Interviewer: The target is the bacterial nickel-type superoxide dismutase maturation protease, possibly just one domain of it, and the binder is a nanobody.

The target sequence is: MRWFSSYRLHGHSLAPRLPQHSLIISMRWPSRWRLTPGATVVVEHPRLGQLVKRLHRIDDNGRLWLRGEHPDGLSSEQMGPVSRQCIKGRVVFSVAATPSSHQLRHGA

The starting nanobody, numbered sequentially rather than by an antibody scheme, is: DVQLVESGGGLVQPGGSLRLSCAASGFTFSIYSMGWFRQAPGKEREFIGAITNSGSYTFYAVSVKGRFTISRDNSKNTLYLQMNSLRPEDTAVYYCAAEDPSRGPDPETQYWGQGTLVTVSS

The predicted pose of the binder on its target:
């Protein structure tokens, strides 16, 4: 498993900070490393597949609740919590897409 | 007061080589993962590659893999980019970036240098 991965964002759940087609670079985040609310994470969600979301909170049972940043996206309750093992990486670098050009889009 | 200062840019012919440095201050360099990015005029900033805090793992964009090498010297607080087999399309302003993995909520943990210009022209 590589320590770093790159993705082009699909969808709008992290807009306006990270619009669709923004570049993100994630790094592997072993379970023993601290992961705090507010971090942007790459998740292999058991029901929804691969997602890039913000960690909203960690509940008393140690489950992680996710959130998008756009009001039209899925709520934390709709996504439901995930276990720490579902976190495939933490976003460590990003370059926000430029909204001014009309170009072909790539899905993640 | 975090500062990242790139240097080593200049004019170089196609097929040539150049080594960039990124001098870091204002933070404990050895705990940060580091990255190199570039931006050509009129284009969006492009990821080149990254290196872990210890230097044990690197990652490269397809466009530069095999030609560029990222390294770091934690005793000198310096990140390096060795660029070989340079092409005109490598012409850009090159930036280093740092991410602090120990900080909490992190909407703006990315630090950037001011950049150094590399021009590859025959």
């Amino acid at each position: 498993m590589r320590w770093f991965s790159s993705y082009r964002l699909h969808g709008h759940s992290l807009a306006p900070r990270l619009p669709q087609h923004s570049l993100i670079i994630s790094m592997r985040w072993p379970s023993r490393w601290r992961l705090t609310p507010g971090a942007t994470v790459v998740v292999e969600h058991p029901r929804l597949g691969q997602l890039v979301k913000r960690l909203h909170r960690i509940d008393d049972n140690g489950r992680l609740w996710l959130r998008g940043e756009h009001p039209d996206g899925l709520s934390s309750e709709q996504m439901g919590p995930v276990s720490r093992q579902c976190i495939k990486g933490r976003v460590v670098f990003s370059v926000a897409a430029t909204p001014s050009s009309h170009q072909l889009r790539h899905g993640a | 007061d975090v500062q990242l200062v790139e240097s080593g840019g200049g004019l170089v012919q196609p097929g040539g080589s150049l080594r960039l440095s990124c001098a870091a201050s204002g933070f404990t360099f050895s705990i940060y993962s580091m990255g190199w990015f570039r931006q050509a005029p009129g284009k969006e900033r492009e990821f080149i590659g990254a290196i872990t805090n210890s230097g044990s793992y690197t990652f490269y964009a397809v466009s530069v893999k095999g030609r560029f090498t990222i390294s770091r010297d934690n005793s000198k607080n310096t990140l390096y980019l060795q660029m070989n087999s340079l092409r005109p399309e490598d012409t850009a302003v090159y930036y280093c970036a740092a991410e602090d993995p120990s900080r909490g909520p992190d909407p703006e943990t990315q630090y950037w240098g001011q950049g150094t210009l590399v021009t590859v022209s025959s």

What is the site like?

Designer: It is mostly strands, where target F4, I25, M27, V92, F93 and V95 offer a hydrophobic surface, accompanied by arginines such as R8 and R90. Every structure and outcome here is a computed prediction, with no binding measurements behind it. Each trial modifies the best design so far, the incumbent.

Interviewer: The first trial is S54A, in the binder's CDR2 loop, where the serine has no stable contact with the target. What happens?

Designer: The replacement is predicted to be harmless. Alanine finds no steady partner either, so the missing hydroxyl probably matters little. Ties are not carried forward, and the starting design stays.

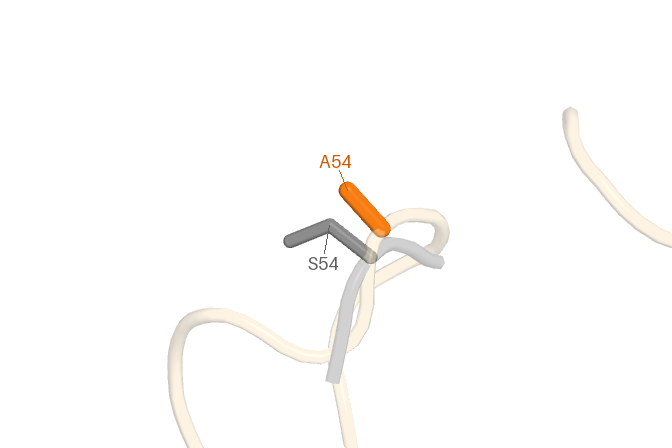
S54A, with no target residue near enough to draw; close-ups show old side chains in gray, new ones in orange and target residues in blue. The close-ups each come from a single predicted structure, whose polar contacts are dashed; some don't hold up in repeat predictions, and the text doesn't count them.

Interviewer: A50, also in CDR2, rests against target F4. What about A50M?

Designer: Predicted affinity is about the same. Methionine reaches target V92 and F93 as well as F4, but the pose shifts, and binder T52 and Y57 lose their packing. The gains and losses may cancel.

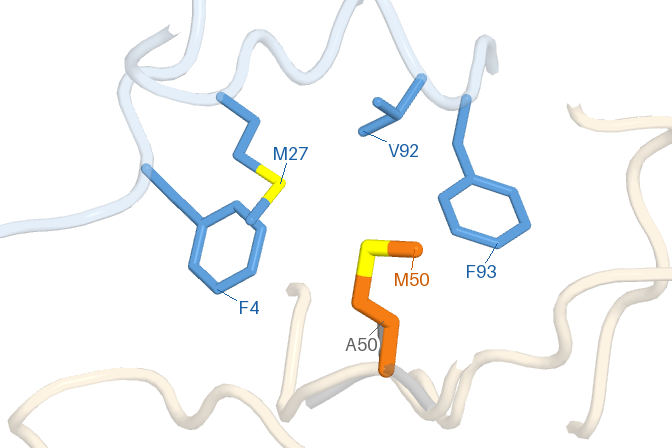
A50M with target F4, M27, V92 and F93, the old binder overlaid on the new pose.

Interviewer: Next come I51A, Y57L and Q110W together. In CDR2, I51 grazes target F4, while Y57 lies against target W3 and hydrogen-bonds to it. In CDR3, Q110 touches target F93 and bonds to the S94 backbone.

Designer: The modelled interface deteriorates severely, and the set is dropped. The nanobody cannot be placed reliably, so there are no new contacts to read. Lost hydrogen bonds or tryptophan's bulk could be responsible, but no single replacement can be blamed.

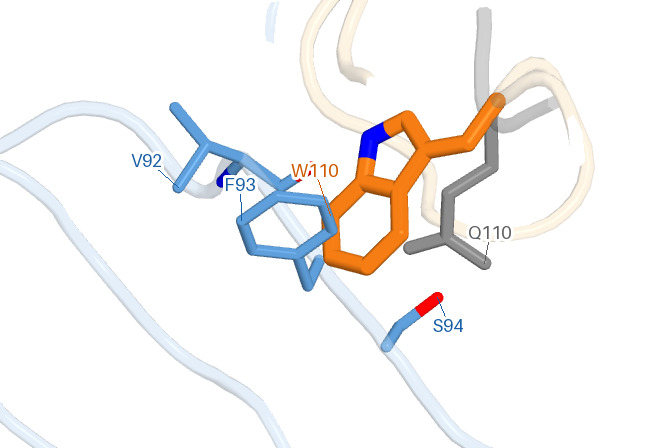
Q110W with target V92, F93 and S94, the variant overlaid on the earlier pose.

Interviewer: What about M34Y, Y57V and F59M? M34 in CDR1 only brushes target F93, Y57 engages target W3, and F59 in CDR2 covers target F4, S5 and S6.

Designer: Predicted binding holds level. Y34 remains marginal, V57 touches target W3 without the hydrogen bond, and M59 keeps target F4 and S5. The bond from binder Y57 seems dispensable, at least in this combination.

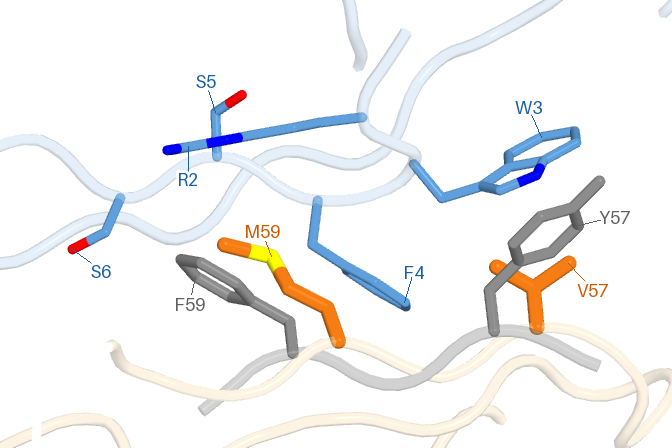
F59M and Y57V with target R2, W3, F4, S5 and S6.

Interviewer: S33 in CDR1 sits just within reach of target F4, M27 and F93. How does S33F fare?

Designer: It makes no appreciable difference to predicted affinity. The ring meets target M27, W29 and V92, but the binder shifts and its T52 comes away from target F4. Accommodating so large a group may cost as much as it earns.

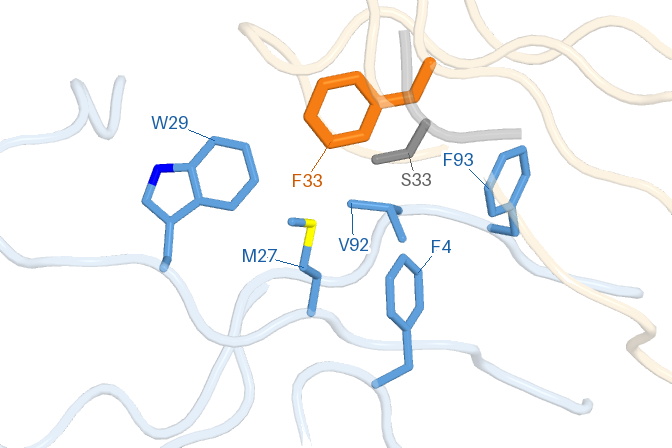
S33F with target F4, M27, W29, V92 and F93.

Interviewer: E99K reverses a charge in CDR3, where glutamate forms a salt bridge with target R90 and leans on V92 and F93.

Designer: That is predicted to be harmless, though no gain. Lysine loses the salt bridge but retains both hydrophobic contacts, suggesting that the charge pair contributes little overall.

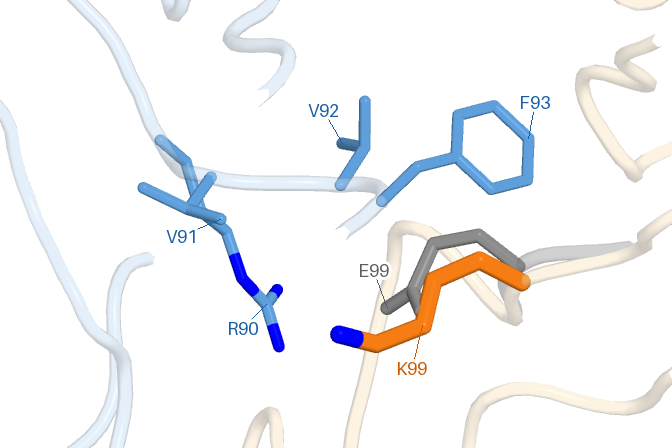
E99K with target R90, V91, V92 and F93.

Interviewer: Now E99N, P101G and E108T, all in CDR3. E99 has the contacts just described, P101 rests on target W29, and E108 has no steady partner.

Designer: Predicted affinity is higher, and this becomes the incumbent. N99 exchanges the salt bridge for a hydrogen bond to the target V92 backbone and keeps its packing. G101 only skims target W29, R90 and V92, and T108 stays free. The new bond or a more flexible loop could explain the gain; this trial cannot separate them.

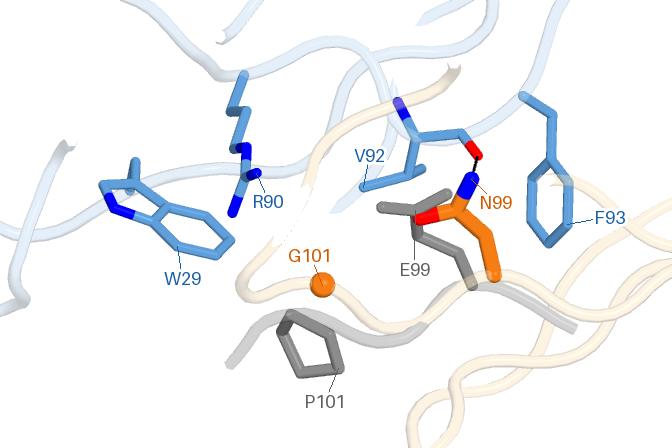
E99N and P101G with target W29, R90, V92 and F93.

Interviewer: On that incumbent, D100R changes a CDR3 residue with no lasting target contact.

Designer: The modelled interface is about as good as before. Arginine just reaches target V92, while binder Q110 gains a hydrogen bond to target S94 and binder F59 loses target S5. Position 100 seems too peripheral for its charge to matter much.

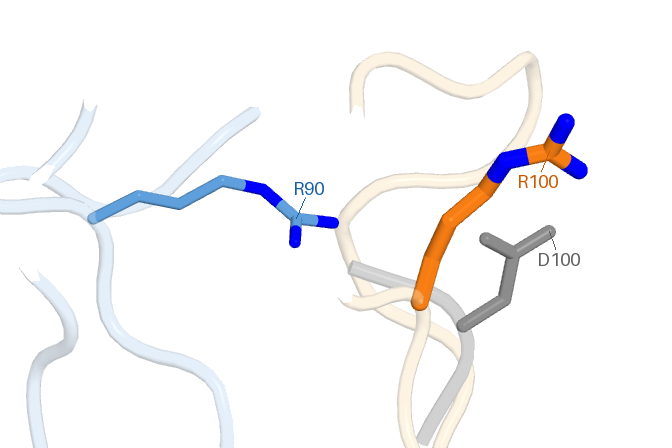
D100R with target R90.

Interviewer: Suppose S54A is combined with the reversions N99E and T108E. Of these, only N99 steadily engages the target, at V92 and F93.

Designer: Predicted affinity scarcely moves, so the incumbent stays. In a shifted pose, E99 regains target R90, E108 brushes target R17, and binder D100 makes a backbone-to-backbone bond with target V92. Since G101 is retained and S54A alone is neutral, the earlier gain plausibly owes most to P101G.

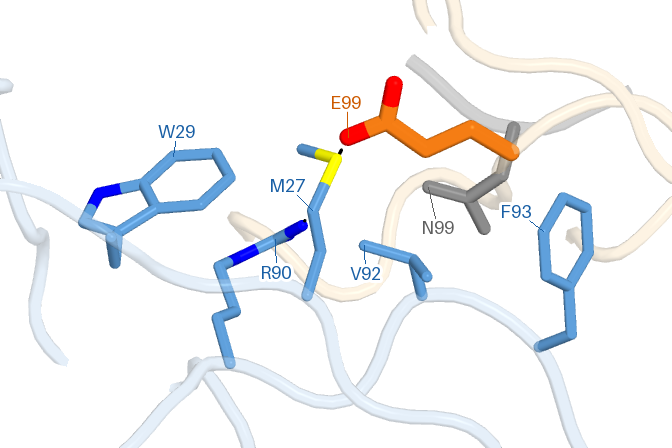
N99E with target M27, W29, R90, V92 and F93.

Interviewer: S102 in CDR3 lightly touches target W29. Does S102R change anything?

Designer: It is predicted to be neutral. Arginine makes only glancing contact with target W29 and R34, probably too little to count.

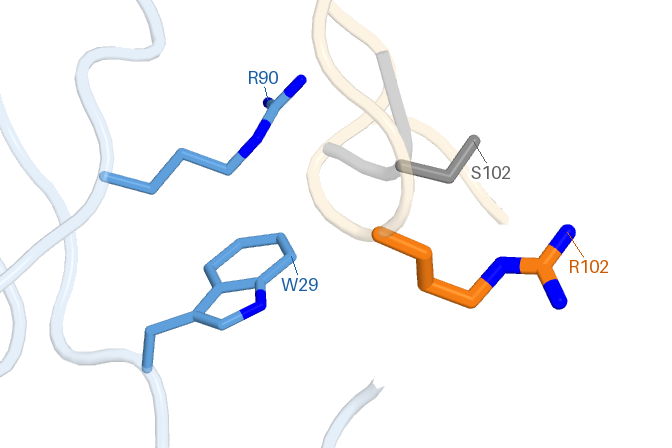
S102R with target W29 and R90.

Interviewer: S33V replaces the CDR1 serine lying loosely beside target F4, M27 and F93. What is the result?

Designer: It is predicted to boost binding and is carried forward. Valine settles against all of those residues and target V92. A compact hydrophobic group apparently fills the space that serine leaves, without the shift in pose seen with phenylalanine.

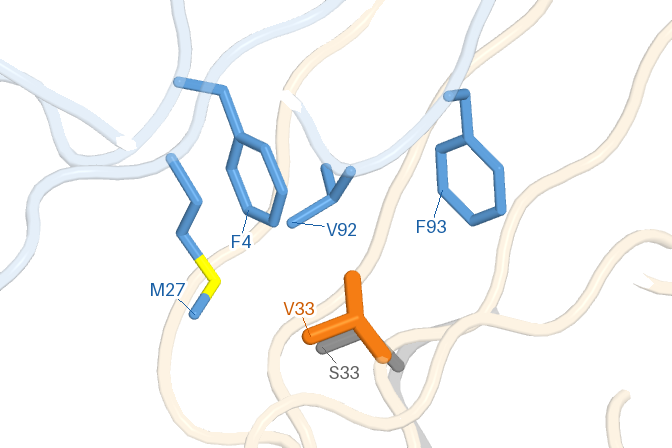
S33V with target F4, M27, V92 and F93.

Interviewer: And F59S, replacing the CDR2 ring that lies across target F4, S5 and S6?

Designer: The modelled interface improves, giving a new incumbent. Serine still touches target F4 and hydrogen-bonds to the backbone of W3 and F4. The backbone of binder Y60 now bonds to target R2, and framework F37 and R45 gain target I25 and V95, respectively. Binder V33 loses target V92, and N99 loses a bond to target R90. The smaller residue may let the surfaces sit closer.

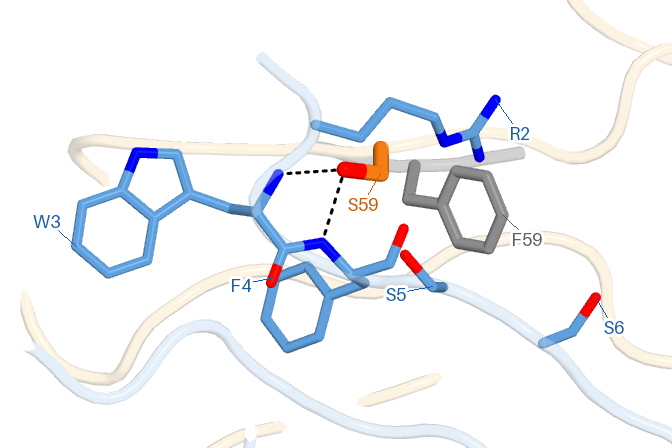
F59S with target R2, W3, F4, S5 and S6.

Interviewer: Consider I51T, D100Q and R103K. I51 grazes target F4, and the two CDR3 residues graze target R90.

Designer: Together they leave predicted binding unchanged. T51 and Q100 keep those faint contacts and K103 has no steady one, so little seems to be at stake.

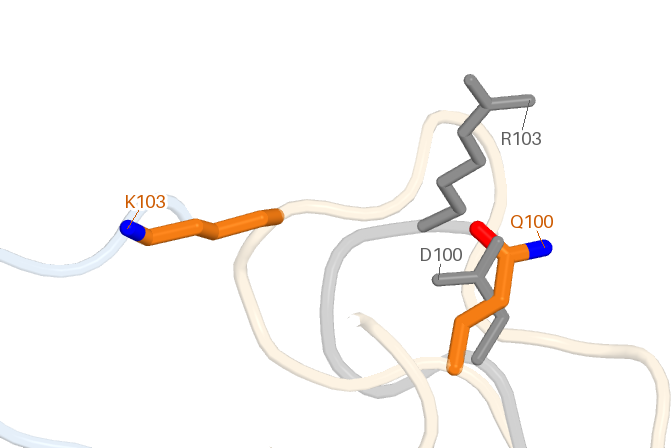
R103K and D100Q, the old binder overlaid on the new pose, with no target residue near enough to draw.

Interviewer: P105G removes a CDR3 proline in slight contact with target G38 and R90.

Designer: Predicted affinity stays much the same. Glycine merely brushes target T36, and this part of the loop apparently does not depend on proline's rigidity.

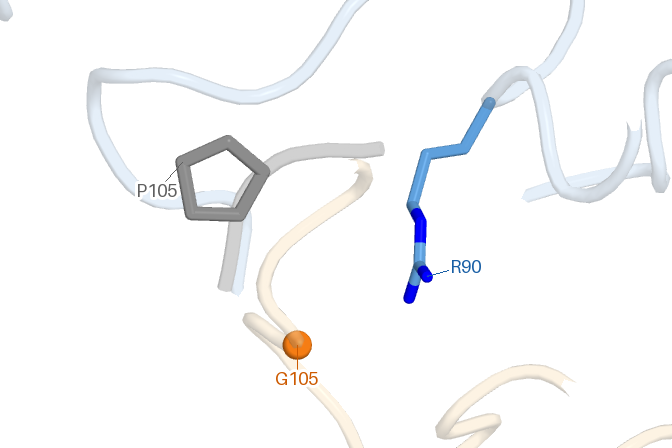
P105G with target R90, the old binder overlaid on the new pose.

Interviewer: What of Y57M, S59Y and N99M? Y57 rests on target W3, S59 bonds to the target backbone at W3 and F4, and N99 does so at V92.

Designer: The combination is predicted to diminish binding greatly and is discarded. All three new residues make packing contacts, but those backbone bonds vanish, along with the recent framework contacts to target R2, I25 and V95. Binder P107 picks up target G38. Tyrosine's bulk at 59 is a reasonable suspect, although the methionines may contribute.

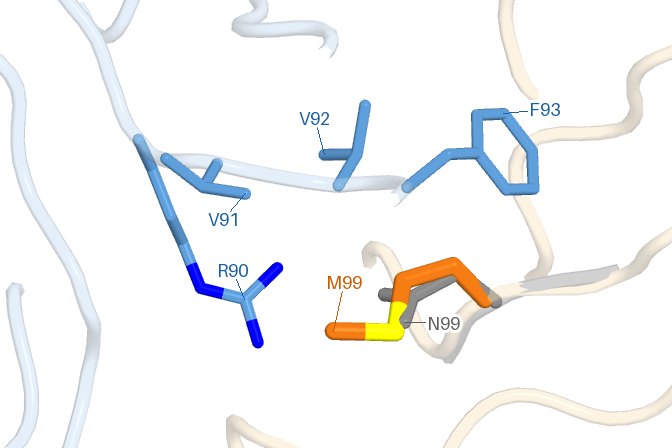
N99M with target R90, V91, V92 and F93.

Interviewer: G101D adds a charge where the CDR3 glycine skims target W29 and R90.

Designer: The replacement is predicted to be harmless, without being helpful. Aspartate bonds to target R90 through its own backbone and forms no salt bridge. Perhaps being rid of proline matters more here than having glycine.

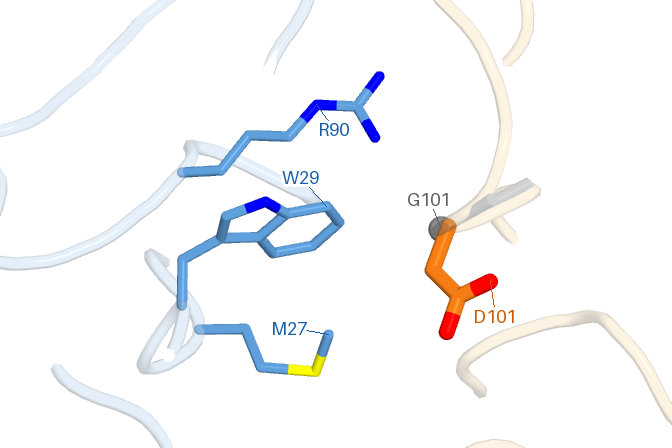
G101D with target M27, W29 and R90.

Interviewer: P107 in CDR3 only just reaches target R17. How about P107E?

Designer: Predicted affinity is essentially unchanged, so proline stays. Yet glutamate forms a salt bridge with target R17, hydrogen-bonds to T40 and lies against V91 and V92. The contacts do not explain the lack of gain.

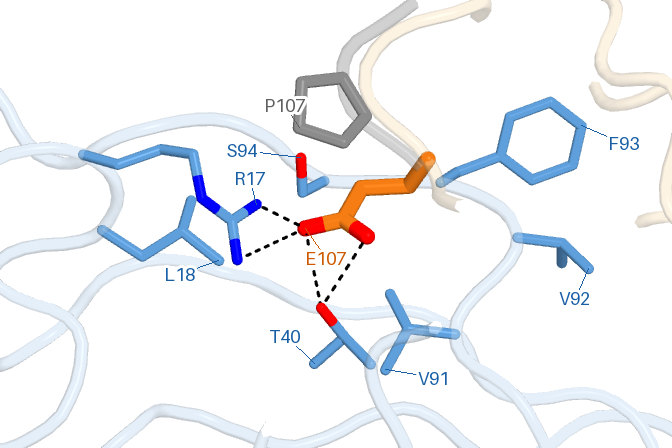
P107E with target residues including R17, T40, V91 and V92, the old binder overlaid on the new pose.

Interviewer: Take T52V, S59F and D100R. T52 in CDR2 touches target F4, S59 bonds to the target's W3 and F4 backbone, and D100 brushes target R90.

Designer: Predicted affinity is lower, and the incumbent stands. V52 and F59 both touch target F4, but the pose shifts, the serine's bonds disappear, and framework contacts to target I25 and R2 are lost. Target R90 gains a bond from the R100 backbone and a salt bridge with binder D106. Restored bulk at 59 is the likeliest cause, given the effect of F59S alone.

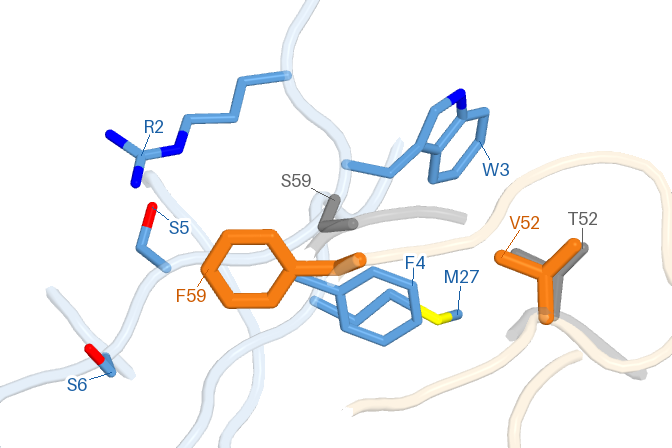
S59F and T52V with target R2, W3, F4, S5, S6 and M27.

Interviewer: S59G removes the side chain that bonds to the backbone of target W3 and F4. What follows?

Designer: The modelled interface holds about even, and serine is kept. Glycine hardly reaches target F4, and both the serine's bonds and the link from binder Y60 to target R2 are gone. This suggests that small size matters more at 59 than hydrogen bonding.

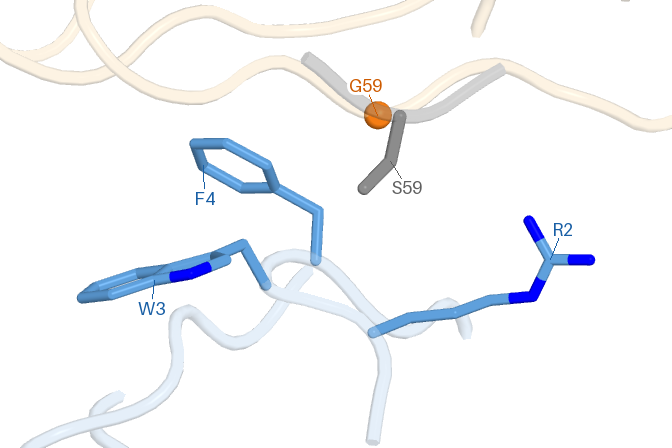
S59G with target R2, W3 and F4.

Interviewer: Which design comes out best overall?

Designer: The one carrying S33V, F59S, E99N, P101G and E108T. Its predicted affinity is far higher than at the start, and its interface is modelled with confidence.

Its sequence is: DVQLVESGGGLVQPGGSLRLSCAASGFTFSIYVMGWFRQAPGKEREFIGAITNSGSYTSYAVSVKGRFTISRDNSKNTLYLQMNSLRPEDTAVYYCAANDGSRGPDPTTQYWGQGTLVTVSS

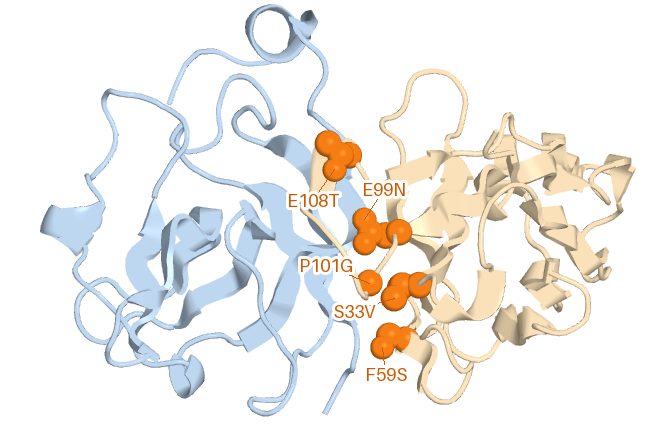
The final complex, with the target pale blue, the binder pale orange and the side chains that differ from the start as orange spheres.

Interviewer: So what does this target want from a binder?

Designer: The predictions favor close hydrophobic cover of its strands. Binder V33, A50 and T52 meet target F4, Y57 meets target W3, and A97 meets target F93. Framework F37, R45, F47 and W112 together cover target L23, I25, F93 and V95, while E44 pairs with target R8, though no trial tests those framework positions. Binder N99 and Q110 hydrogen-bond to the target backbone at V92 and S94.

The clearest predicted preferences are a compact hydrophobic side chain at binder position 33, a small residue such as serine or glycine at 59, and probably something other than proline at 101. Position 99 tolerates asparagine, glutamate or lysine. The predictions argue against an aromatic ring at 59, and against combining I51A, Y57L and Q110W. They give no reward for large side chains at 33 or 50, or for added salt bridges to the target's arginines.